Tuning an antibody against a thioredoxin family protein

An arginine, long and positively charged, sits on a helix of our target, a bacterial thioredoxin family protein. Nearby are another helix and a loop, both bearing acidic residues. The binder is an antibody Fv with chains VH and VL.

Target: MEITIFGTGCAKCETLARNAGQAAAELGIDYTLIKVSDMQEIVSRGVMMTPAMAVDGKIMVMGRVPTVDGICDLIRKATAK

Starting binder: VH: QVQLVQSGGGVVQPGRSLKLSCLASGYNFDQHAMNWVKQRPGRGLEWIGRIIAVSGTTHYNQDFKDRFTISRDKSKNTLYLQMNSLRPEDTAVYYCARLLLEVLSDWGQGTLVTVSS VL: DIQMTQSPSTLSASVGDRVTITCKASENVEHYVSWYQQKPGKAPKLLIYGADDLKTGVPSRFSGSGSGTDFTLTISSLQPDDFATYYCGQTYSKPYTFGQGTKVEVK

Here is the predicted structure of the unmutated complex.
């Protein structure tokens, strides 16, 4: 599973990355964490607000930092059959 | 290949303490939840709890939280179960298991604990 | 807590039989159900995850089905190696819970 964190290196971006890693670990999902800080790439991916998170290329949240439990729910939705 | 190698069991008297170990290899220990499961002789499986290796966050089955403590040492890739105030009903095989894809996919060989008066 | 109720408790069968074991959850667990095989003196072995996904290396005679509250493990043609105890388990919510087990024994 690929988790992408979009943001320019702010404190919220770091918190989102940490919470995403914790959530993936709670679900037992092997993951690669990718950070995207280039503004052209952020905009080209359709990210309108930072921080944002994508799971396997699908944007799951923008402009907020969910709790660990909230991210678990988002990951479950993104990986649903 | 994933391996979970267990140790630390034995025969103990009621009221004593025992610490079980589970050595993990073949995967990124930090990225997973590790679990303990109890099986009494001739009985089914009972989840004790888990620990998230990266954060140390624990979750317990209510039935065990007062006497059992789960911990880990990330530098040794080792999971622990501290069992206190042992009772005869704690006589069981104890398994460690890795959570993968929201399932207990990899299991240790089991450790027998016998509590006899 | 989510209770998993497994039936039957014991099943007598012959090699070649089609075997069906059921598991009912007391609440909706979506597809977060797994099936395990256990032989005496051994750890449980994962067979099926996500209700219907076969773990790599598990023979194709094993299959799983169901979602929500009703789940089934099927062995299409029982082999000598399949005499064992089978458990369902849910990882939808904590505490994780298991069925009481089904012993499949020789007729």

Every structure here is a computer model, and every outcome is a prediction rather than a measurement. Residues are numbered sequentially along each chain, not by an antibody scheme. Each variant is built on, and compared with, the baseline, the best design so far.

The starting binder has no reliable placement on the target, so its contacts are unknown. Would VH I52L with VL Y32L leave binding unaffected? No, binding is predicted to drop. The variant has no reliable placement either, so contacts cannot say why.

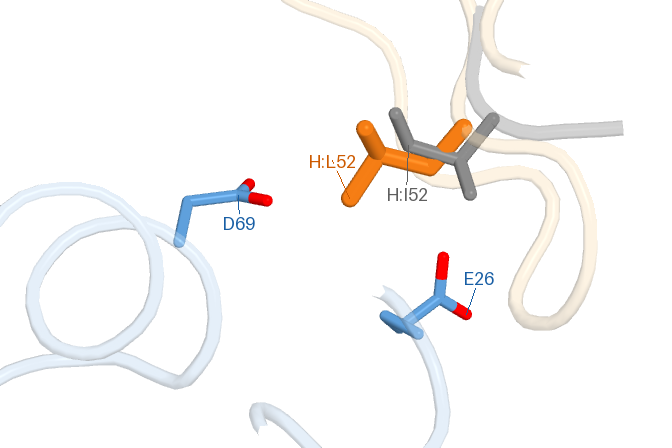
VH I52L near target Glu26 and Asp69, with the old binder laid onto the new pose, the old side chain gray, the new orange and target residues blue. These views use one predicted model apiece and draw its polar contacts as dashes; the discussion ignores those that don't recur across predictions.

Assuming VH Q31R with VH L99M were built on that same start, would it beat the baseline? Most likely yes, by a wide predicted margin. A definite complex emerges, with VH Arg31 against target Tyr31 and VH Met99 against target Leu27. Arginine's flat tip suits an aromatic ring, and flexible methionine suits a greasy neighbor, so either may help. Both edits are carried forward.

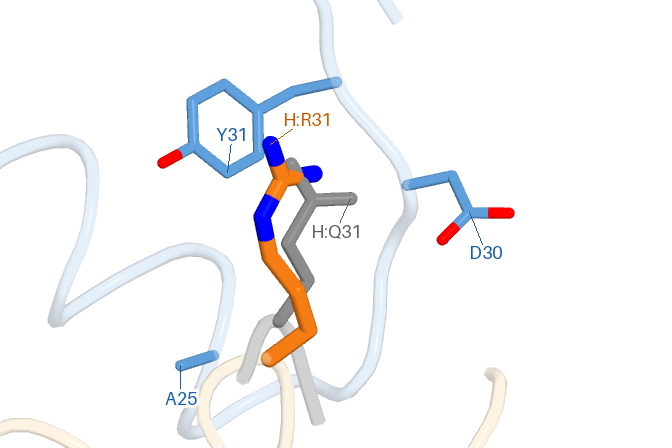
VH Q31R beside target Ala25, Asp30 and Tyr31.

VH Leu100 grazes target Leu27 and Gly28, while VL Tyr32 rests on target Arg76. Should VH L100P with VL Y32R be avoided? Yes, predicted binding falls steeply, and the pose becomes uncertain. Proline may distort the CDR-H3 loop, and the new arginine may repel target Arg76.

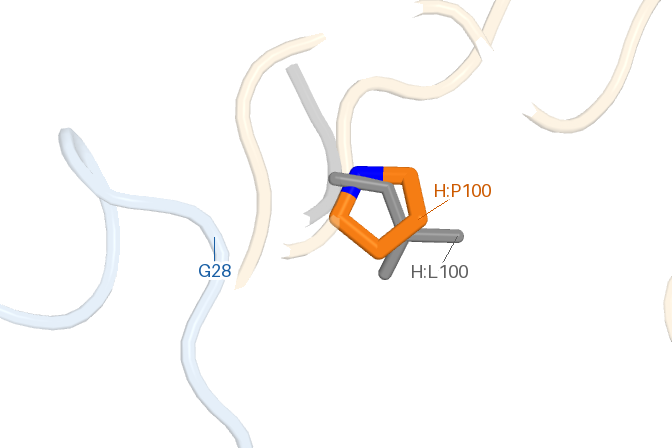
VH L100P beside target Gly28.

VH His32 brushes target Ala25 and Gly28. VH Glu102 shares a backbone hydrogen bond with target Leu27, lies against Leu27 and Ile29, and forms a salt bridge with Arg76. Does VH H32Y with VH E102R gain affinity? No, predicted affinity is much reduced, and no dependable pose remains. Reversing the charge that faces target Arg76 is the likelier cause.

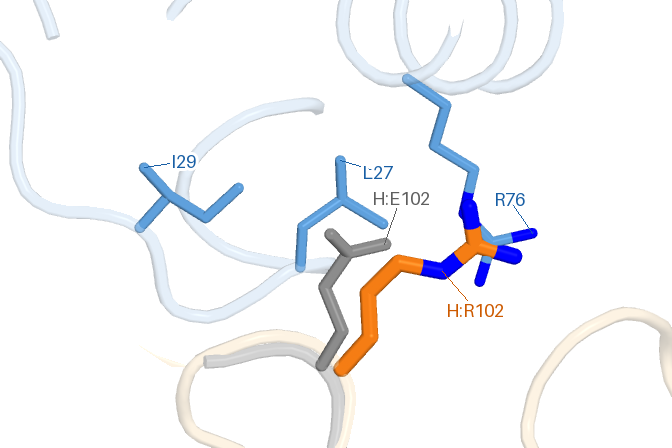
VH E102R, laid onto the earlier pose, with target Leu27, Ile29 and Arg76.

VH Ile52 leans on target Glu26, and the backbone of VL Tyr92 hydrogen-bonds to target Arg76. Where does VH I52L with VL Y92R stand? Far behind the baseline in predicted binding, with no settled placement. Positive charge near target Arg76 may again be the trouble, though leucine's different branching could also fit poorly.

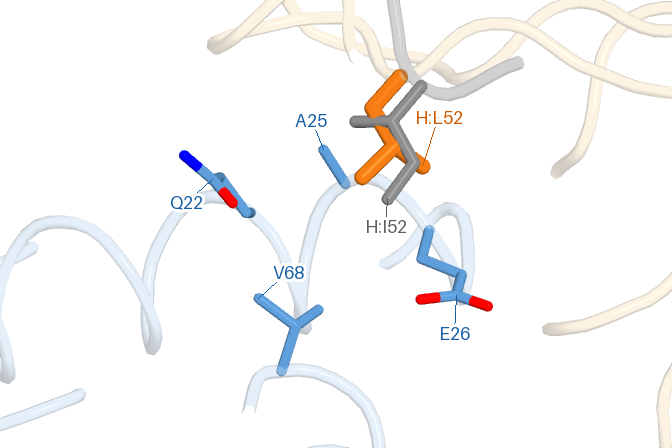
VH I52L with target Gln22, Ala25, Glu26 and Val68.

Return to VH Leu100, skimming target Leu27 and Gly28, and VL Tyr32, lying on target Arg76. How does VH L100T with VL Y32W change affinity? It probably lowers it. Both new residues keep the same partners, so the contacts leave the predicted loss unexplained.

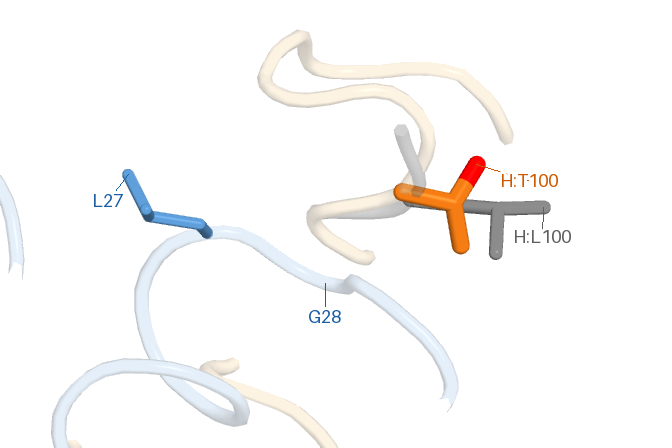
VH L100T beside target Leu27 and Gly28.

VL Thr91 hydrogen-bonds through its backbone to target Arg76, and VL Lys94 forms salt bridges with target Glu26 and Asp69. Would VL T91W with VL K94H leave binding unaffected? No, a large drop is predicted. The backbone bond survives, but the shorter, mostly neutral histidine holds neither acid. VH gains hydrogen bonds to target Asp30 and Glu26 while losing packing on Glu26 and Gln22. The missing salt bridges plausibly matter most.

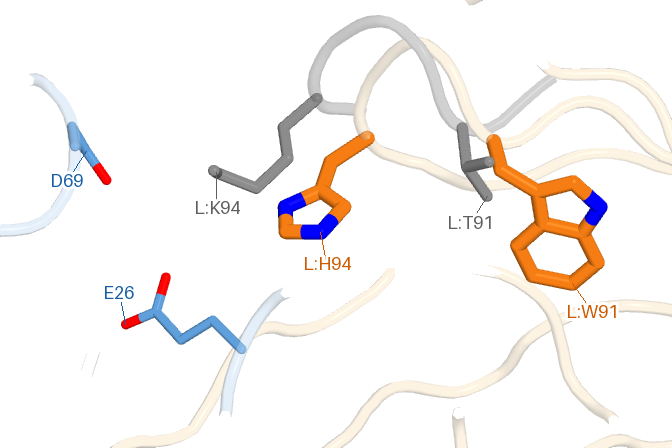
VL T91W and K94H, with target Glu26 and Asp69.

VL Tyr32 covers target Arg76, and VL Gly50 only just reaches target Lys81. If VL Y32N with VL G50S were built, would it beat the baseline? Probably not; it is predicted to fall far short, without a trustworthy pose. Asparagine offers the arginine no ring, and serine may crowd a space that glycine leaves free.

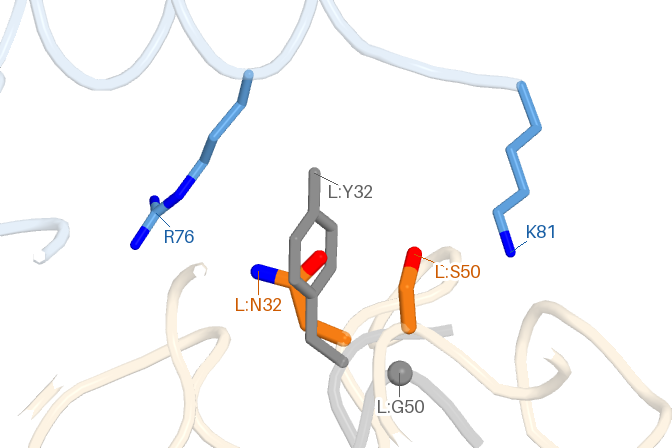
VL Y32N and G50S, with target Arg76 and Lys81.

VH Val54 grazes target Gln22, while VH Glu102 grips target Leu27, Ile29 and Arg76. Should VH V54E with VH E102Y be avoided? Not necessarily; the pair is predicted to be about neutral, and the baseline stays. VH Glu54 finds no lasting partner. VH Tyr102 keeps the contacts with target Leu27 and Ile29, lies against Arg76 and hydrogen-bonds to Thr79. These may offset the lost salt bridge and the bond that VL Tyr92 no longer makes to target Arg76.

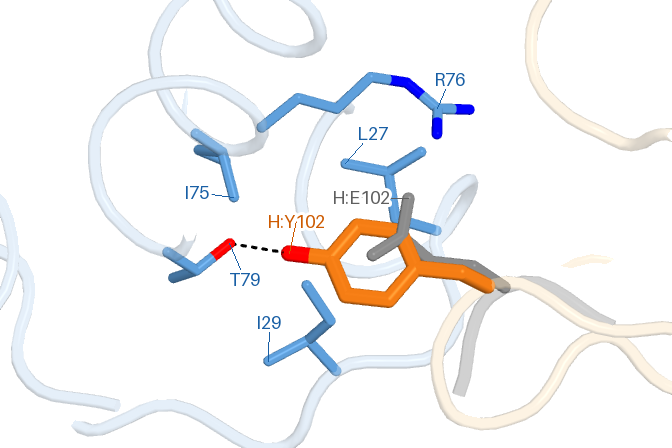
VH E102Y with target Leu27, Ile29, Ile75, Arg76 and Thr79.

VH Leu101 and VL Tyr92 both hydrogen-bond through their backbones, to target Gly28 and Arg76 respectively. Does VH L101N with VL Y92A gain affinity? Yes, predicted affinity improves, and both edits join the baseline. The same bonds persist, so contacts do not explain the gain, though neither bond appears to need a bulky side chain.

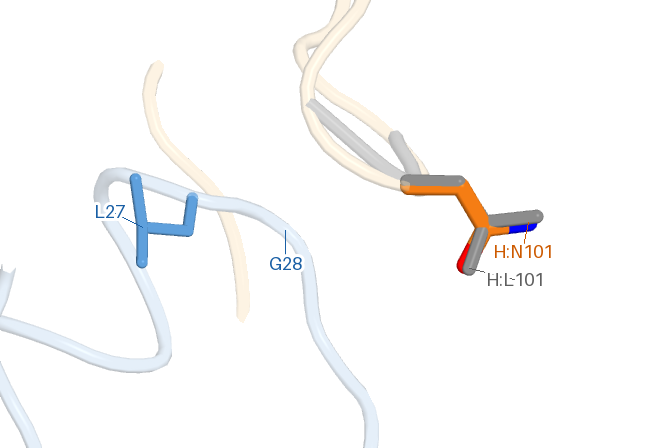
VH L101N beside target Leu27 and Gly28.

VH Leu100 still brushes target Leu27 and Gly28, and VL Tyr32 still meets target Arg76. Where does VH L100Q with VL Y32W stand? Behind the baseline in predicted binding. The partners are again unchanged. Tryptophan is common to two setbacks and may fit less well than tyrosine, but it is never tested alone.

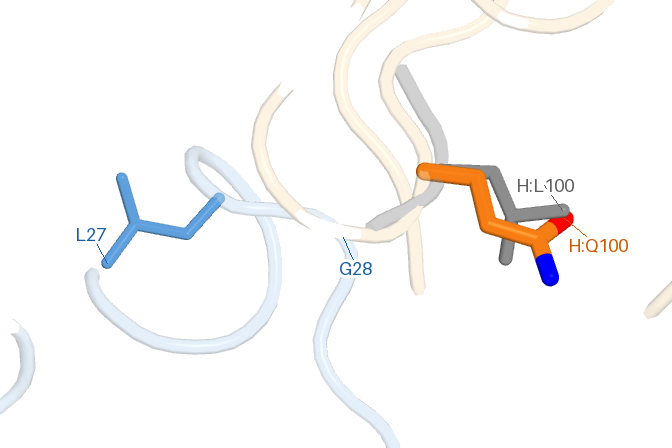
VH L100Q beside target Leu27 and Gly28.

VH Arg31 now forms a salt bridge with target Asp30, lies on target Tyr31 and hydrogen-bonds to its backbone. VL Tyr96 lightly touches target Glu26. How does VH R31I with VL Y96I change affinity? It probably lowers it sharply, and the modeled pose becomes unreliable. Isoleucine's side chain can supply neither charge nor hydrogen bonds, which may account for much of the loss.

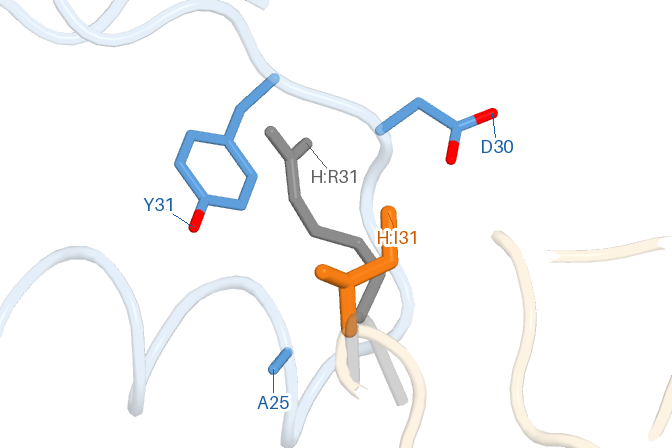
VH R31I with target Ala25, Asp30 and Tyr31.

VH His32 skims target Ala25 and Gly28, and VH Leu100 skims target Leu27 and Gly28. Would VH H32Y with VH L100H leave binding unaffected? No, binding is predicted to rise, and both edits are carried forward. VH Tyr32 settles against target Gly28, and both new side chains hydrogen-bond to target Asp30, apparently turning glancing contacts into specific ones. This also points to VH E102R as the culprit when H32Y appeared earlier.

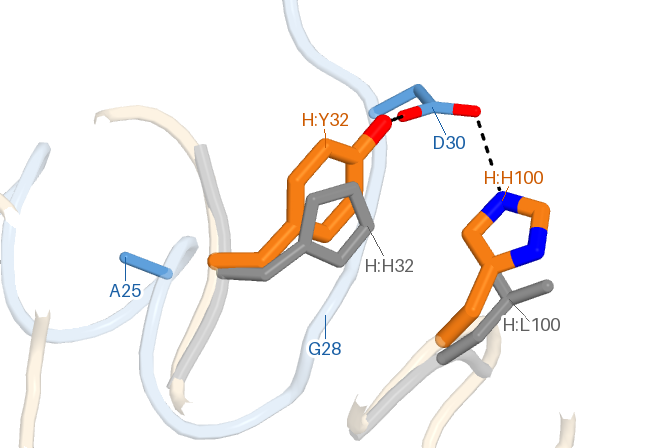
VH H32Y and L100H, with target Ala25, Gly28 and Asp30.

The backbone of VL Ala92 bonds to target Arg76, and VL Lys94 bridges target Glu26 and Asp69. Would VL A92Y with VL K94R, if built, beat the baseline? Probably not; they are predicted to be about even, so the baseline stays. All these contacts remain, suggesting that either long, positive side chain can serve the two acids.

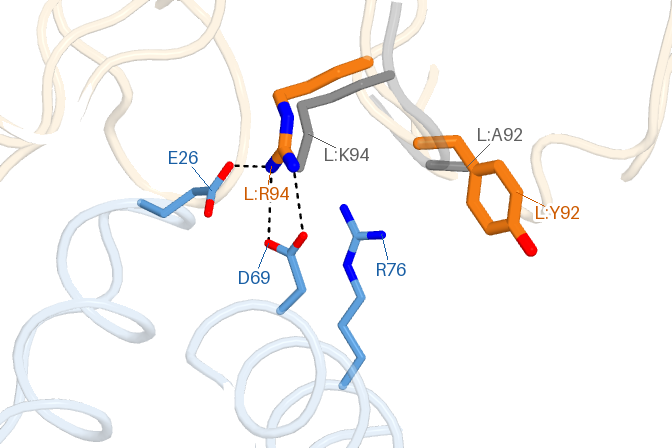
VL K94R and A92Y, with target Glu26, Asp69 and Arg76.

VH Ala33 shares a backbone hydrogen bond with target Ala25 and nestles against target Glu26, while the backbone of VL Thr91 holds target Arg76. Should VH A33E with VL T91F be avoided? Yes, predicted binding drops heavily, leaving no clear pose. Glutamate likely crowds and repels target Glu26, and phenylalanine may be too bulky.

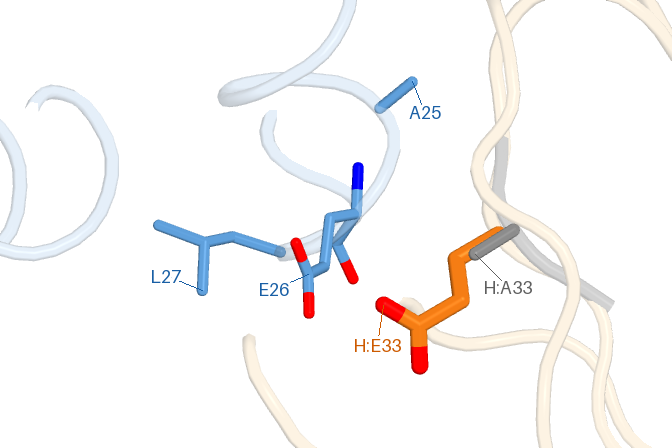
VH A33E, laid onto the earlier pose, with target Ala25, Glu26 and Leu27.

VH Tyr32 engages target Gly28 and Asp30, and VL Tyr96 grazes target Glu26. Does VH Y32V with VL Y96A gain affinity? No, predicted affinity falls. Valine only brushes target Ala25, and alanine makes no stable contact. VH Arg50 and His59 gain contacts with target Glu26, but VH Ala33, Ser55 and His100 lose their hydrogen bonds to target Ala25, Gln22 and Asp30. Removing the rings seems to shift the wider interface.

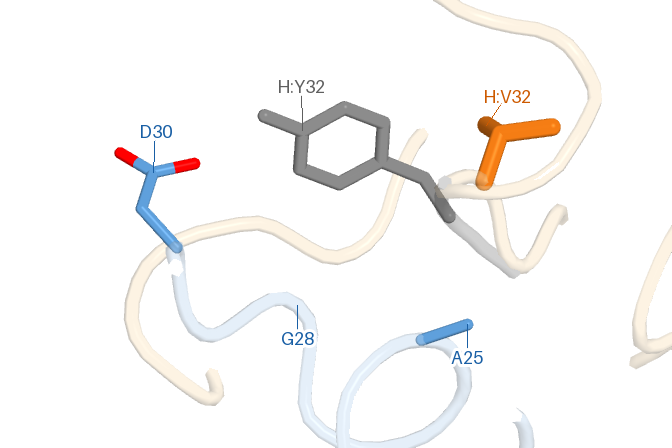
VH Y32V with target Ala25, Gly28 and Asp30.

VH Ile52 sits against target Gln22 and Glu26, and VL His31 against target Lys81. Where does VH I52R with VL H31L stand? Far behind the baseline in predicted binding. Yet the arginine forms salt bridges with target Glu26 and Asp69 and touches Val68, while leucine still meets target Lys81. VH Ser55 stops packing against target Gln22, but that hardly explains so large a loss. New salt bridges do not guarantee a better design.

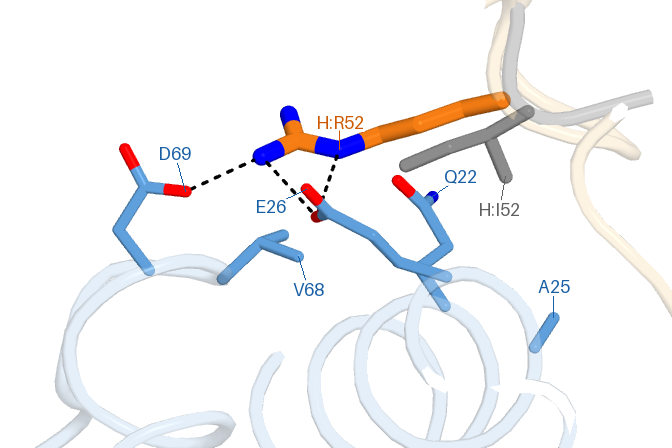
VH I52R with target Gln22, Ala25, Glu26, Val68 and Asp69.

VH Arg31 rests on target Tyr31 and bonds to its backbone, and the backbone of VL Thr91 bonds to target Arg76. How does VH R31S with VL T91P change affinity? It probably lowers it greatly, and the placement becomes doubtful. Serine likely lacks arginine's reach, and proline may bend CDR-L3 out of position.

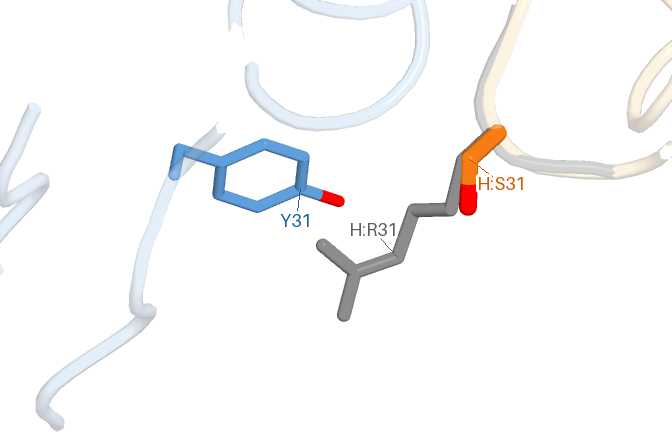
VH R31S, laid onto the earlier pose, with target Tyr31.

The best design carries VH Q31R, H32Y, L99M, L100H and L101N, plus VL Y92A. It has a confidently modeled interface and is predicted to bind far better than the start.

Best design: VH: QVQLVQSGGGVVQPGRSLKLSCLASGYNFDRYAMNWVKQRPGRGLEWIGRIIAVSGTTHYNQDFKDRFTISRDKSKNTLYLQMNSLRPEDTAVYYCARMHNEVLSDWGQGTLVTVSS VL: DIQMTQSPSTLSASVGDRVTITCKASENVEHYVSWYQQKPGKAPKLLIYGADDLKTGVPSRFSGSGSGTDFTLTISSLQPDDFATYYCGQTASKPYTFGQGTKVEVK

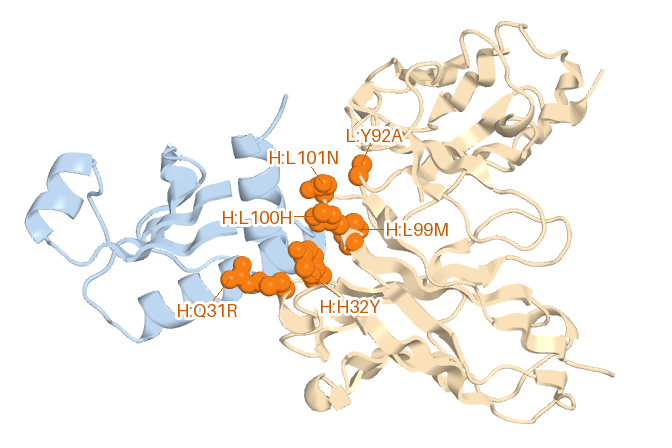
The whole final complex, with the target pale blue, the binder pale orange and side chains that differ from the start as orange spheres.

What does this target want? Because edits come in pairs, single preferences remain inferences. Along the target's stretch from Ala25 to Tyr31, the predictions favor backbone hydrogen bonds from VH Ala33, Asn101 and Glu102, hydrophobic VH Met99 against Leu27, hydrogen-bonding rings at VH 32 and 100 for Asp30, and VH Arg31 against Tyr31.

For target Glu26 and Asp69, they favor lysine or arginine at VL 94, with VH Arg50 also pairing with Glu26 and VH Ile52 and Ser55 covering Gln22. Target Arg76 is best met by VL Tyr32, the backbones of VL 91 and 92, and glutamate or tyrosine at VH 102. VL Asp52 and Asp53 answer the charge of target Lys81.

The predictions argue against placing positive charge beside target Arg76, an acid at VH 33, or proline at VH 100, and against replacing VH Arg31, VH Ile52, VL Tyr32, VL Thr91 or VL Tyr96 with any of the residues tried.